# Mutating a minibinder against an archaeal nucleotidyl transferase domain protein

The target is a polymerase nucleotidyl transferase domain-containing protein from Archaea, and the sequence shown may be a single domain of it.

Target sequence: MEVIKQRERKRIEIIKAARKWVTDLNFRVSAILIGSYARGDFNLWSDVDILLISDTFKGNPLDRLKTLDPPAGFQIIPISMEEFKILLRRKDILAEEALRHGVILRDDLQIGTTS

Starting minibinder, 74 residues: MSVVDRMFAAVKRAPGDPAELRRLFRIDAKNRLLFMLLLVIVALDAETPEEQEIMRLATEAYEEMERERAERGQ

Backbone model:
Amino acid sequence: MEVIKQRERKRIEIIKAARKWVTDLNFRVSAILIGSYARGDFNLWSDVDILLISDTFKGNPLDRLKTLDPPAGFQIIPISMEEFKILLRRKDILAEEALRHGVILRDDLQIGTTS
Amino acid sequence: MSVVDRMFAAVKRAPGDPAELRRLFRIDAKNRLLFMLLLVIVALDAETPEEQEIMRLATEAYEEMERERAERGQ
């Protein structure tokens, strides 16, 4: 089995696992895969970085993280839609990465549509 | 006291040394998520030039860590 095909299979498996986890969330949410798995430059030790966007979140991102129970290796950044808009306007590095390389996993908020 | 104020105080303790700055912000694999959340909080709150400088420094530290992680995995 070629190393290139093995890497492609790994990325597909990770995206599938991430999509399953976010689909099972029981609230209105959009989820964007970011980081090395979204870019394709991951290694065996890379985290699975997911930007969660929901208007149901209370408090700051640290407070929101405490309400979630993601699998090991998942790193969740839980923000509101208004916060995501602010981050985009200010060209925040994580928001810019979502625009350039983001893989949409779930999109209840319709972030990925042109309306 | 805001998160930005705490970061500003921490930066004052490690002026001009990127390696010491990364230690004070605990930018490593064990605390990567905490640092990413802190970047978001600073980006949301940073209005003054001092706060924007903290944001720039923290962003540079994050980018350096990510480059090192990518190089190590190759």
């Amino acid at each position: 089995m070629e190393v290139i095909k093995q890497r492609e299979r790994k990325r597909i498996e990770i995206i599938k696992a991430a999509r399953k986890w976010v689909t099972d969330l029981n609230f209105r949410v959009s989820a964007i895969l970011i980081g090395s798995y979204a870019r394709g430059d991951f290694n065996l030790w890379s985290d699975v970085d997911i930007l969660l966007i929901s208007d149901t979140f209370k408090g700051n991102p640290l407070d929101r993280l405490k309400t979630l129970d993601p699998p090991a290796g998942f790193q969740i950044i839980p923000i509101s839609m208004e916060e995501f808009k602010i981050l985009l306007r200010r060209k925040d590095i994580l928001a810019e990465e979502a625009l350039r390389h983001g893989v949409i996993l779930r999109d209840d908020l319709q972030i990925g549509t042109t309306s | 006291m805001s998160v930005v104020d705490r970061m500003f105080a921490a930066v004052k303790r490690a002026p001009g040394d990127p390696a010491e700055l990364r230690r004070l912000f605990r930018i490593d694999a064990k605390n990567r998520l905490l640092f990413m959340l802190l970047l978001v909080i600073v980006a949301l709150d940073a209005e003054t030039p001092e706060e924007q400088e903290i944001m720039r420094l923290a962003t540079e530290a994050y980018e350096e860590m990510e480059r090192e992680r990518a190089e190590r995995g190759q």

The site spans helices, strands and loops. Target Pro61, Leu62, Leu65, Ile77, Ile86, Leu87, Ile93 and Leu94 provide a nonpolar surface, while target Asp47, Asp49, Gln75 and Arg90 offer polar partners. The binder engages it mainly through helix 3, with support from helix 4.

All structures and effects on binding described here come from computation rather than experiment. Each step mutates the binder and is compared with the baseline, the best design so far.

## Step 1: Leu37→Lys + Leu44→Phe

This double mutation is predicted to compromise affinity severely. In the baseline, binder Leu37 rests on target Leu62 and Ile77, and binder Leu44 on target Glu83, Ile86 and Leu87. The variant cannot be placed reliably. A charge at one nonpolar contact and a rigid ring at the other are both plausible causes.

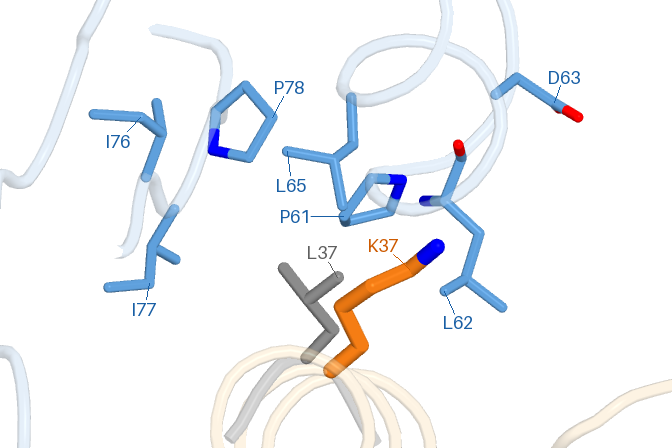
Leu37→Lys overlaid on the earlier pose near target Leu62 and Ile77, with the old side chain gray, the new one orange and target residues blue. Here and below, any dashes link polar atoms that lie close in one sampled model; some don't hold up in repeat predictions, and the text doesn't count them.

## Step 2: Leu33→Arg + Ile41→Ala + Ala70→Arg

The variant is predicted to bind far worse, and no trustworthy model of its complex emerges. Arginine brings charge to where binder Leu33 meets target Leu65 and Gln75, while alanine may be too short to replace binder Ile41 against target Pro61 and Leu62. Binder Ala70 has no stable contact to lose.

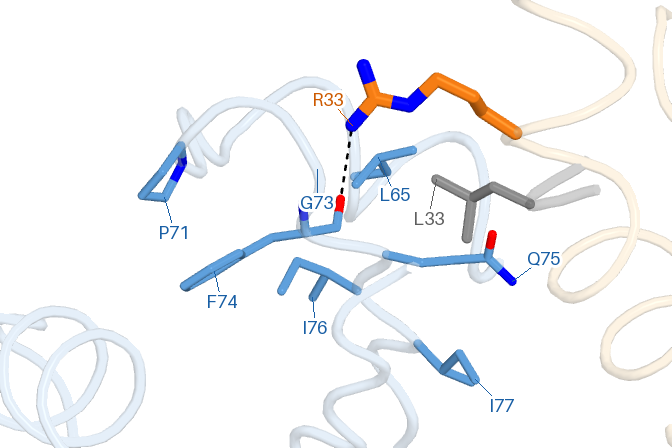
Leu33→Arg beside target Leu65 and Gln75.

## Step 3: Leu37→Phe + Leu44→Glu

These mutations are expected to weaken the complex greatly, and its geometry becomes uncertain. Phenylalanine may fit poorly against target Leu62 and Ile77. Glutamate would bring a negative charge to target Ile86 and Leu87, next to the already acidic target Glu83.

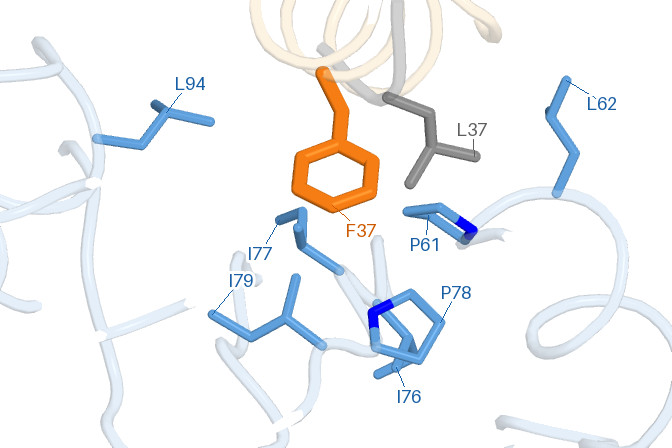
Leu37→Phe overlaid on the earlier pose near target Leu62 and Ile77.

## Step 4: Leu33→His + Glu47→Asp

One would expect this variant to bind more tightly than the baseline. Binder His33 keeps leucine's contacts with target Leu65 and Gln75, reaches target Ile76 and hydrogen-bonds to its backbone. A flat ring with polar nitrogens suits such an accessible strand. In the binder's loop, Asp47 forms a salt bridge with target Arg90, which glutamate only grazes. Either change could account for the gain, and both are carried forward.

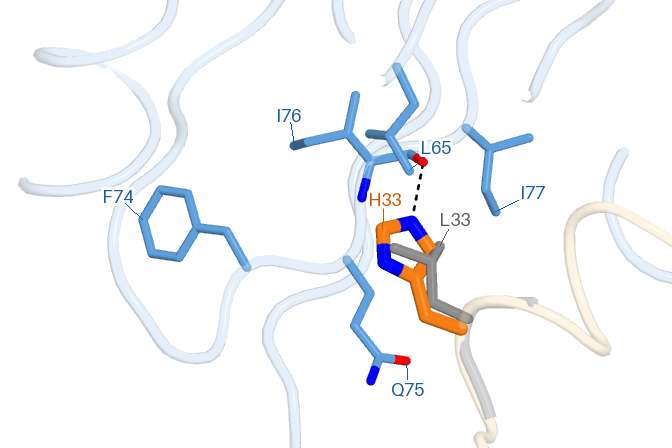
Leu33→His beside target Leu65, Gln75 and Ile76.

## Step 5: His33→Leu + Met36→Lys + Asp47→Glu

In silico, this combination should lower affinity. The two reversions remove the hydrogen bond to target Ile76 and the salt bridge to target Arg90. Binder Lys36 pairs with target Asp49 but gives up methionine's packing against target Ile77 and Leu94. Binder Arg32 meanwhile loses its bonds to target Asp49 and Gln75, suggesting competition for the same acid. The baseline stands.

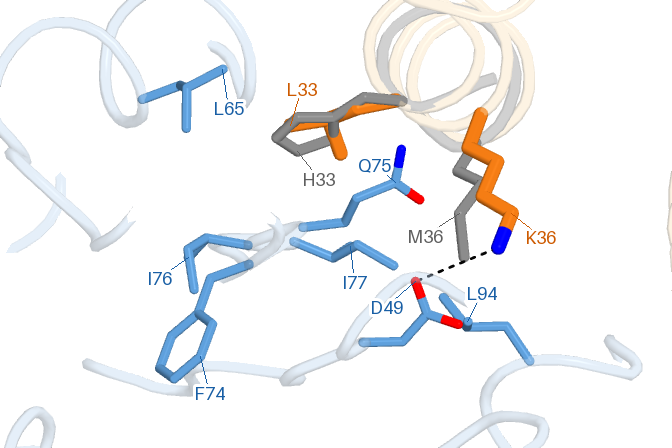
His33→Leu and Met36→Lys near target Asp49, Ile76 and Ile77.

## Step 6: Asp45→Leu

The Asp45→Leu mutation compromises predicted affinity. Aspartate only brushes target Arg90, and leucine finds no lasting partner. The cost may be indirect, since binder Met36, Val40 and Ala43 lose their packing against target Leu94, Leu87 and Asp92, respectively.

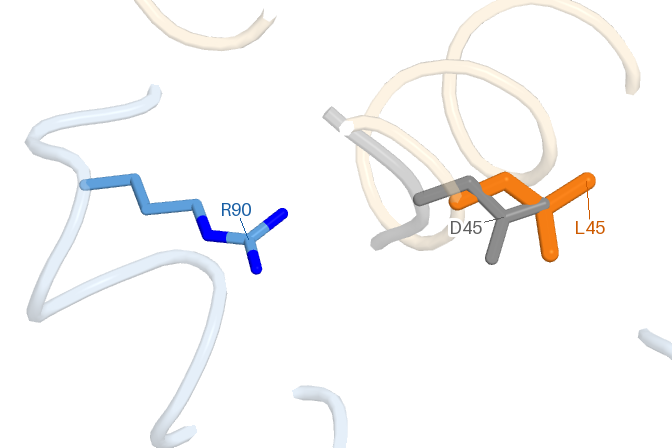
Asp45→Leu near target Arg90.

## Step 7: Ser2→Asp + Met36→Gln + Val42→Ile

This variant binds better, according to the prediction. Binder Gln36 preserves methionine's packing against target Ile77 and Leu94, and its neutral amide adds a hydrogen bond to target Asp49. Binder Met55 also gains contact with target Asp92. Binder positions 2 and 42 have no steady partners, so glutamine is the likeliest contributor, although it is not tested alone. All three mutations enter the baseline.

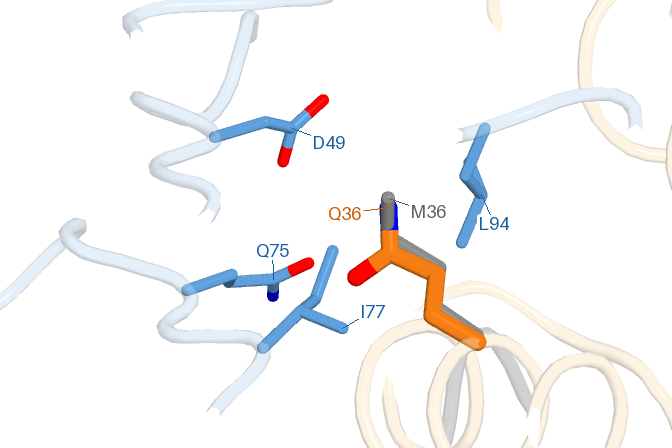
Met36→Gln among target Asp49, Ile77 and Leu94.

## Step 8: Glu63→Arg

This charge reversal is expected to weaken the complex substantially. Both side chains lie against target Ile93, but arginine also approaches target Arg39, which probably repels it. Binder Arg32 loses its bonds to target Asp49 and Gln75, and binder Gln36 leaves target Leu94. The variant is set aside.

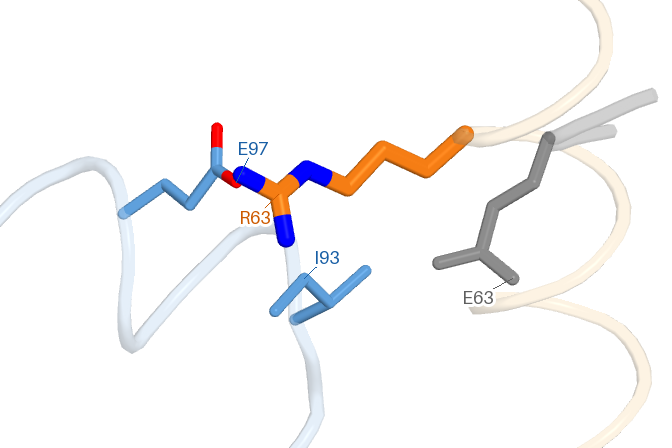
Glu63→Arg near target Ile93 and Glu97.

## Step 9: His33→Glu + Ala46→Asp + Thr48→Asp

One would expect much weaker binding than in the baseline, and no dependable pose is found. Glutamate lacks histidine's ring and its ability to donate a hydrogen bond, which may matter at target Ile76. The two binder loop positions have little or no contact beforehand, so their share of the loss is unclear.

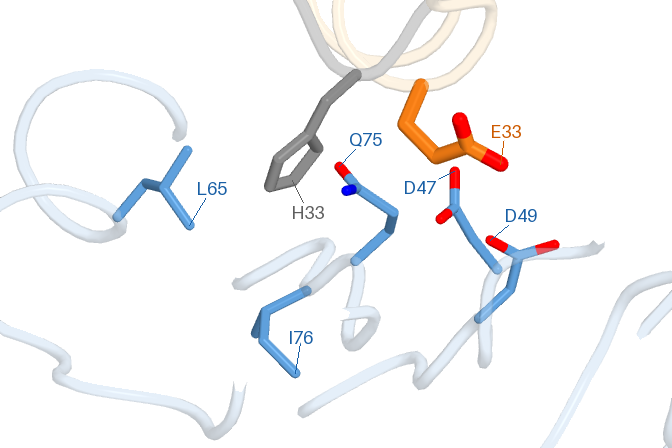
His33→Glu near target Leu65, Gln75 and Ile76.

## Step 10: Leu39→Ile + Glu63→Asn

In silico, the pair should lower affinity sharply. Binder Asn63 still meets target Ile93, while binder Ile39 loses leucine's faint contact with target Asp92 and Ile93. Elsewhere, packing against target Leu87 and Asp92 and the salt bridge to target Arg90 are lost. Isoleucine, branched close to the backbone, may disturb the seating of helix 3, though asparagine could share the blame.

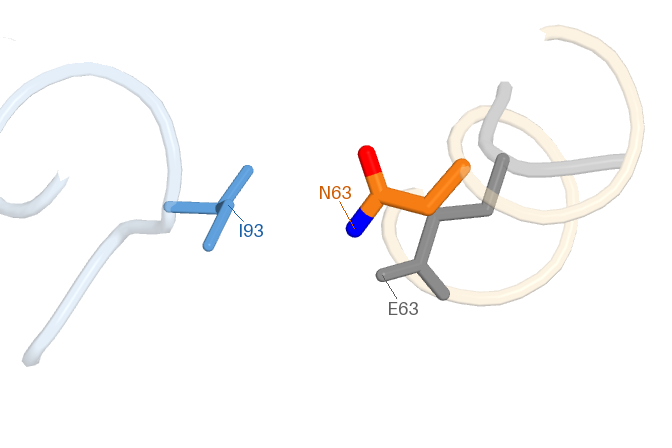
Glu63→Asn beside target Ile93.

## Step 11: Val3→Pro + Glu51→Gly + Met55→Gln

The triple mutation is predicted to leave affinity about the same. Binder Gln55 exchanges methionine's packing against target Arg90 and Asp92 for a hydrogen bond to that arginine's backbone, while binder Asp47 loses its salt bridge. Gains and losses may cancel. Binder positions 3 and 51 make no regular contact, and the baseline is retained.

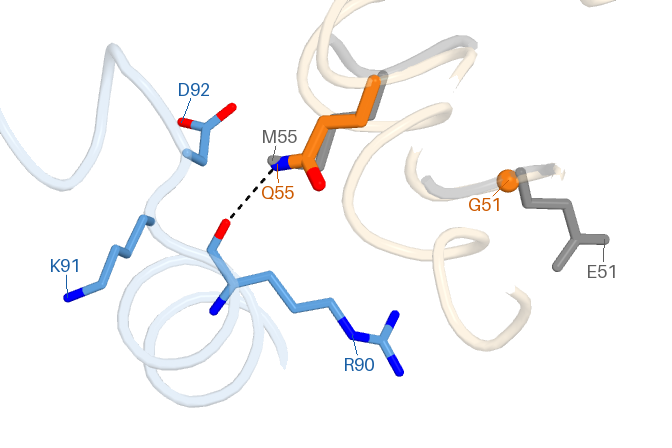
Met55→Gln and Glu51→Gly with target Arg90, Lys91 and Asp92.

## Step 12: Val40→Trp + Ala46→Gln

This variant is modelled as binding far worse, with no reliable placement on the target. Binder Val40 sits against target Leu87, where the much larger tryptophan could prevent helix 3 from settling. Binder Ala46 only skims target Arg90, making its replacement the less obvious suspect.

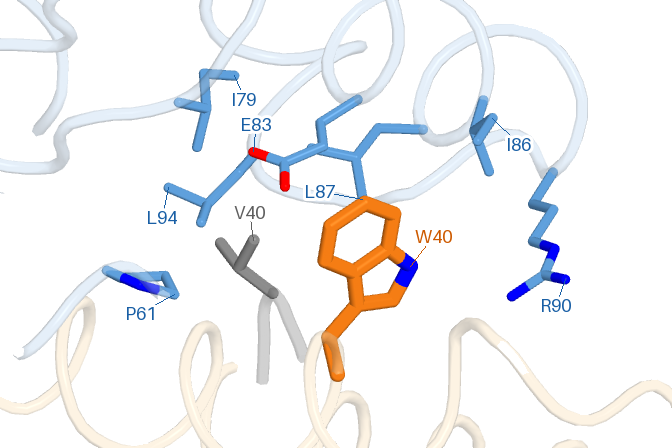
Val40→Trp near target Ile79, Ile86 and Leu87.

## Step 13: Met7→His + Arg13→Ala + Glu63→Arg

Together these mutations are expected to strengthen the complex, and all three are kept. The contacts do not explain the gain: binder positions 7 and 13 have no steady partners, position 63 stays on target Ile93, and binder Arg69 loses its salt bridge to target Asp47.

Glu63→Arg alone is strongly unfavorable in step 8, but here its close approach to target Arg39 is not seen. The helix 1 changes, one of which removes a positive charge, apparently alter how the arginine is accommodated.

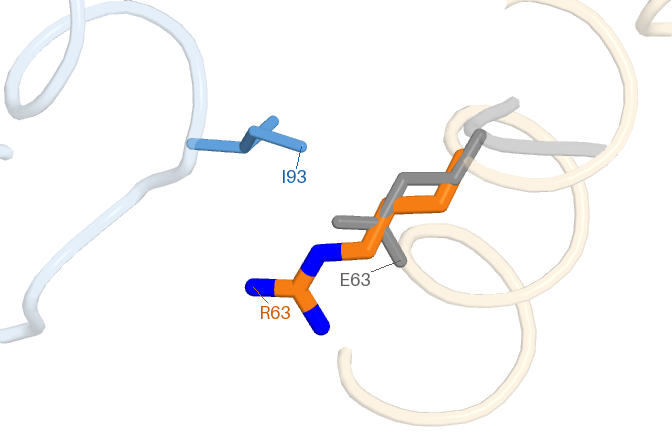
Glu63→Arg beside target Ile93.

## Step 14: His33→Val + Leu44→Ala

One would expect this variant to bind far more weakly than the baseline, and its pose is unresolved. Valine's side chain cannot hydrogen-bond to target Ile76, and alanine is unlikely to span target Glu83, Ile86 and Leu87. Helix 3 probably loses support at two separate points.

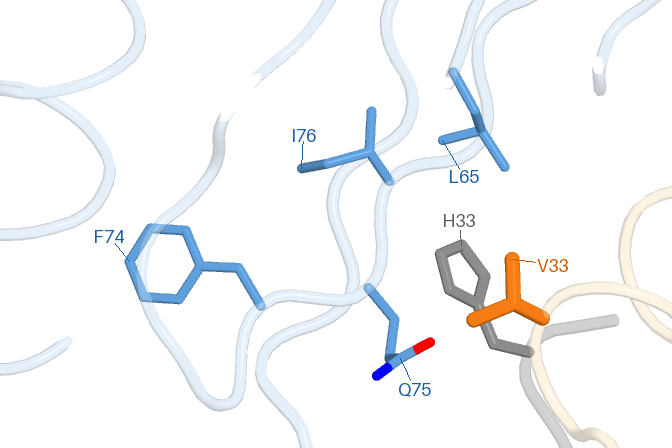
His33→Val near target Leu65, Gln75 and Ile76.

## Step 15: Asp2→Ser + His33→Arg + Thr59→Ser

In silico, these changes should lower affinity markedly. Binder Arg33 retains contact with target Gln75 but loses target Leu65 and Ile76, including the backbone hydrogen bond. Binder Ser59 trades packing against target Ile93 for a hydrogen bond to target Asp92, which apparently does not compensate. Binder position 2 remains without a partner.

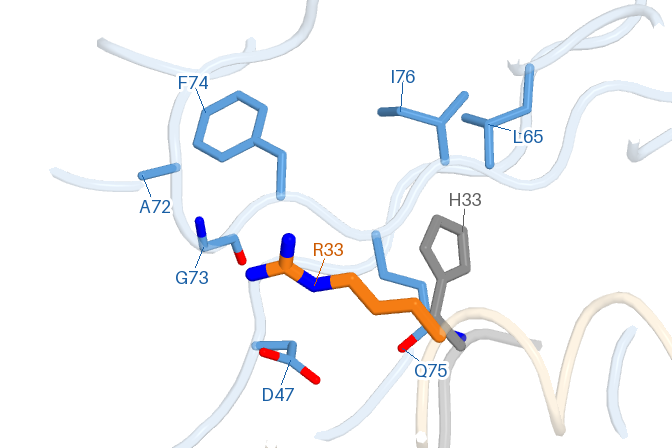
His33→Arg near target Leu65, Gln75 and Ile76.

## Step 16: Pro15→Glu

The Pro15→Glu mutation boosts predicted affinity and joins the baseline. Neither residue in this binder loop makes steady contact with the target, so the interface offers no explanation. Altered loop flexibility or overall charge is a possible cause.

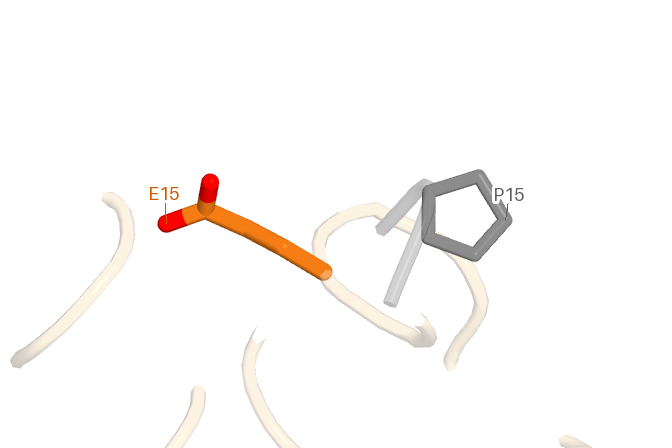
Pro15→Glu with the old binder overlaid on the new pose and no target residue close enough to draw.

## Step 17: Asp47→Trp + Tyr62→Leu + Gly73→His

The variant is predicted to bind much worse. Tryptophan cannot maintain the salt bridge to target Arg90, and leucine fails to replace the tyrosine ring against target Ile93 and Leu94. Binder position 73 remains marginal, just reaching target Trp45. Binder Gln36 also loses its hold on target Asp49 and Leu94, suggesting that the disturbance spreads. The baseline is unchanged.

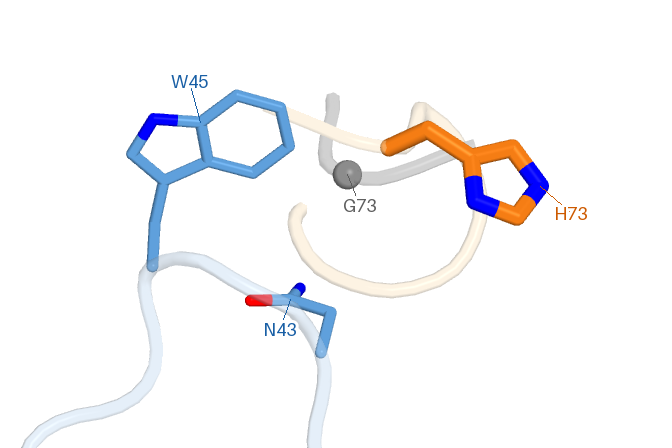
Gly73→His near target Asn43 and Trp45.

## Step 18: Asp28→Phe + His33→Glu + Leu37→His

This set is expected to weaken the complex. Binder Glu33 keeps only the contact with target Gln75. Binder His37 takes over the hydrogen bond to the target Ile76 backbone and meets target Pro61, but abandons target Leu62 and Ile77. Binder Arg32 and Gln36 lose hydrogen bonds too, and position 28 makes no stable contact. Recovering the backbone bond seems insufficient amid these losses.

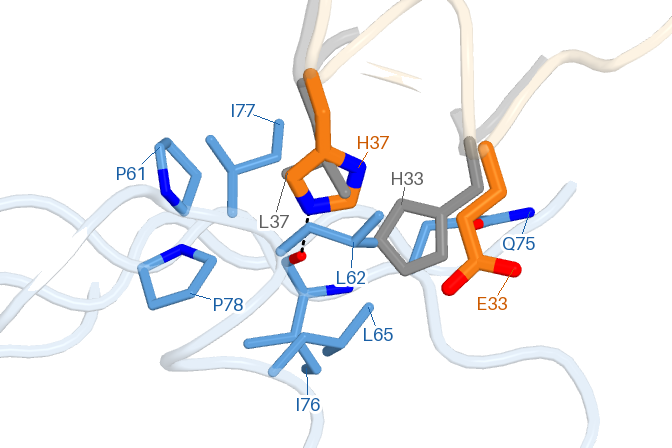
Leu37→His and His33→Glu near target Pro61, Leu62, Gln75 and Ile76.

## Step 19: Ala46→Trp

One would expect the Ala46→Trp variant to bind more weakly than the baseline. Despite its size, tryptophan makes only the same glancing contact with target Arg90. Binder Val40 parts from target Leu87, and binder Met55 from target Arg90 and Asp92, perhaps because bulk in the loop shifts the adjoining helices.

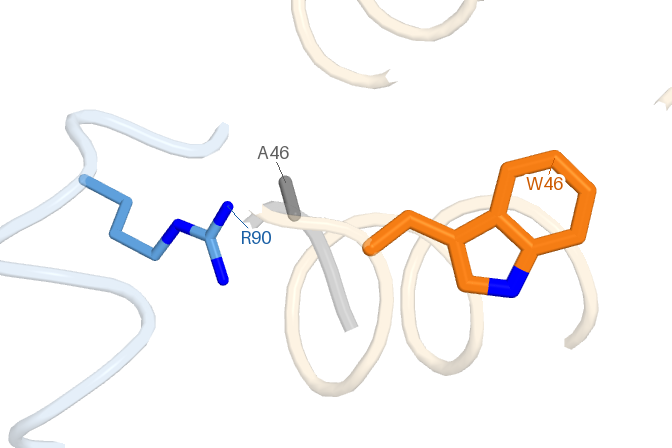
Ala46→Trp near target Arg90.

## The resulting design

The best design is the baseline set in step 16, which is predicted to bind far better than the start. It carries Ser2→Asp + Met7→His + Arg13→Ala + Pro15→Glu + Leu33→His + Met36→Gln + Val42→Ile + Glu47→Asp + Glu63→Arg.

Final sequence: MDVVDRHFAAVKAAEGDPAELRRLFRIDAKNRHLFQLLLVIIALDADTPEEQEIMRLATEAYREMERERAERGQ

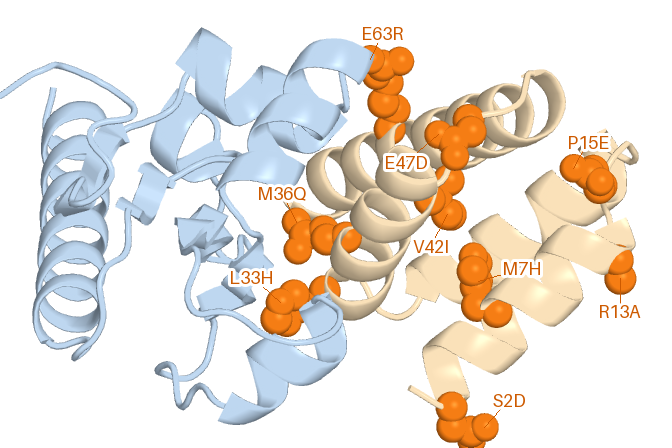
The final complex, with the target pale blue, the binder pale orange and side chains that differ from the start as orange spheres.

## What this target wants from a binder

The predictions favor a helix 3 face of moderately sized aliphatic side chains: binder Leu37 on target Leu62 and Ile77, binder Val40 on target Leu87, binder Ile41 on target Pro61, and binder Leu44 on target Ile86 and Leu87. On helix 4, binder Thr59 and the aromatic Tyr62 extend this packing around target Ile93.

Beside that core, they favor polar residues with specific partners. Binder Arg32 pairs with target Asp47 and Asp49, and binder Asp47 with target Arg90. Binder His33 and Gln36 each keep their predecessor's nonpolar contacts while adding a hydrogen bond, to the target Ile76 backbone and target Asp49, respectively.

They disfavor variants with charged residues or valine at binder position 33, lysine at 36, charged or aromatic residues at 37 and 44, alanine at 44, leucine at 45 or 62, and tryptophan at 40, 46 or 47. Most of these changes occur only in combinations, so individual preferences remain inferences. Arginine at binder position 63 is favored only alongside changes in helix 1, and is best judged in the context of the whole binder.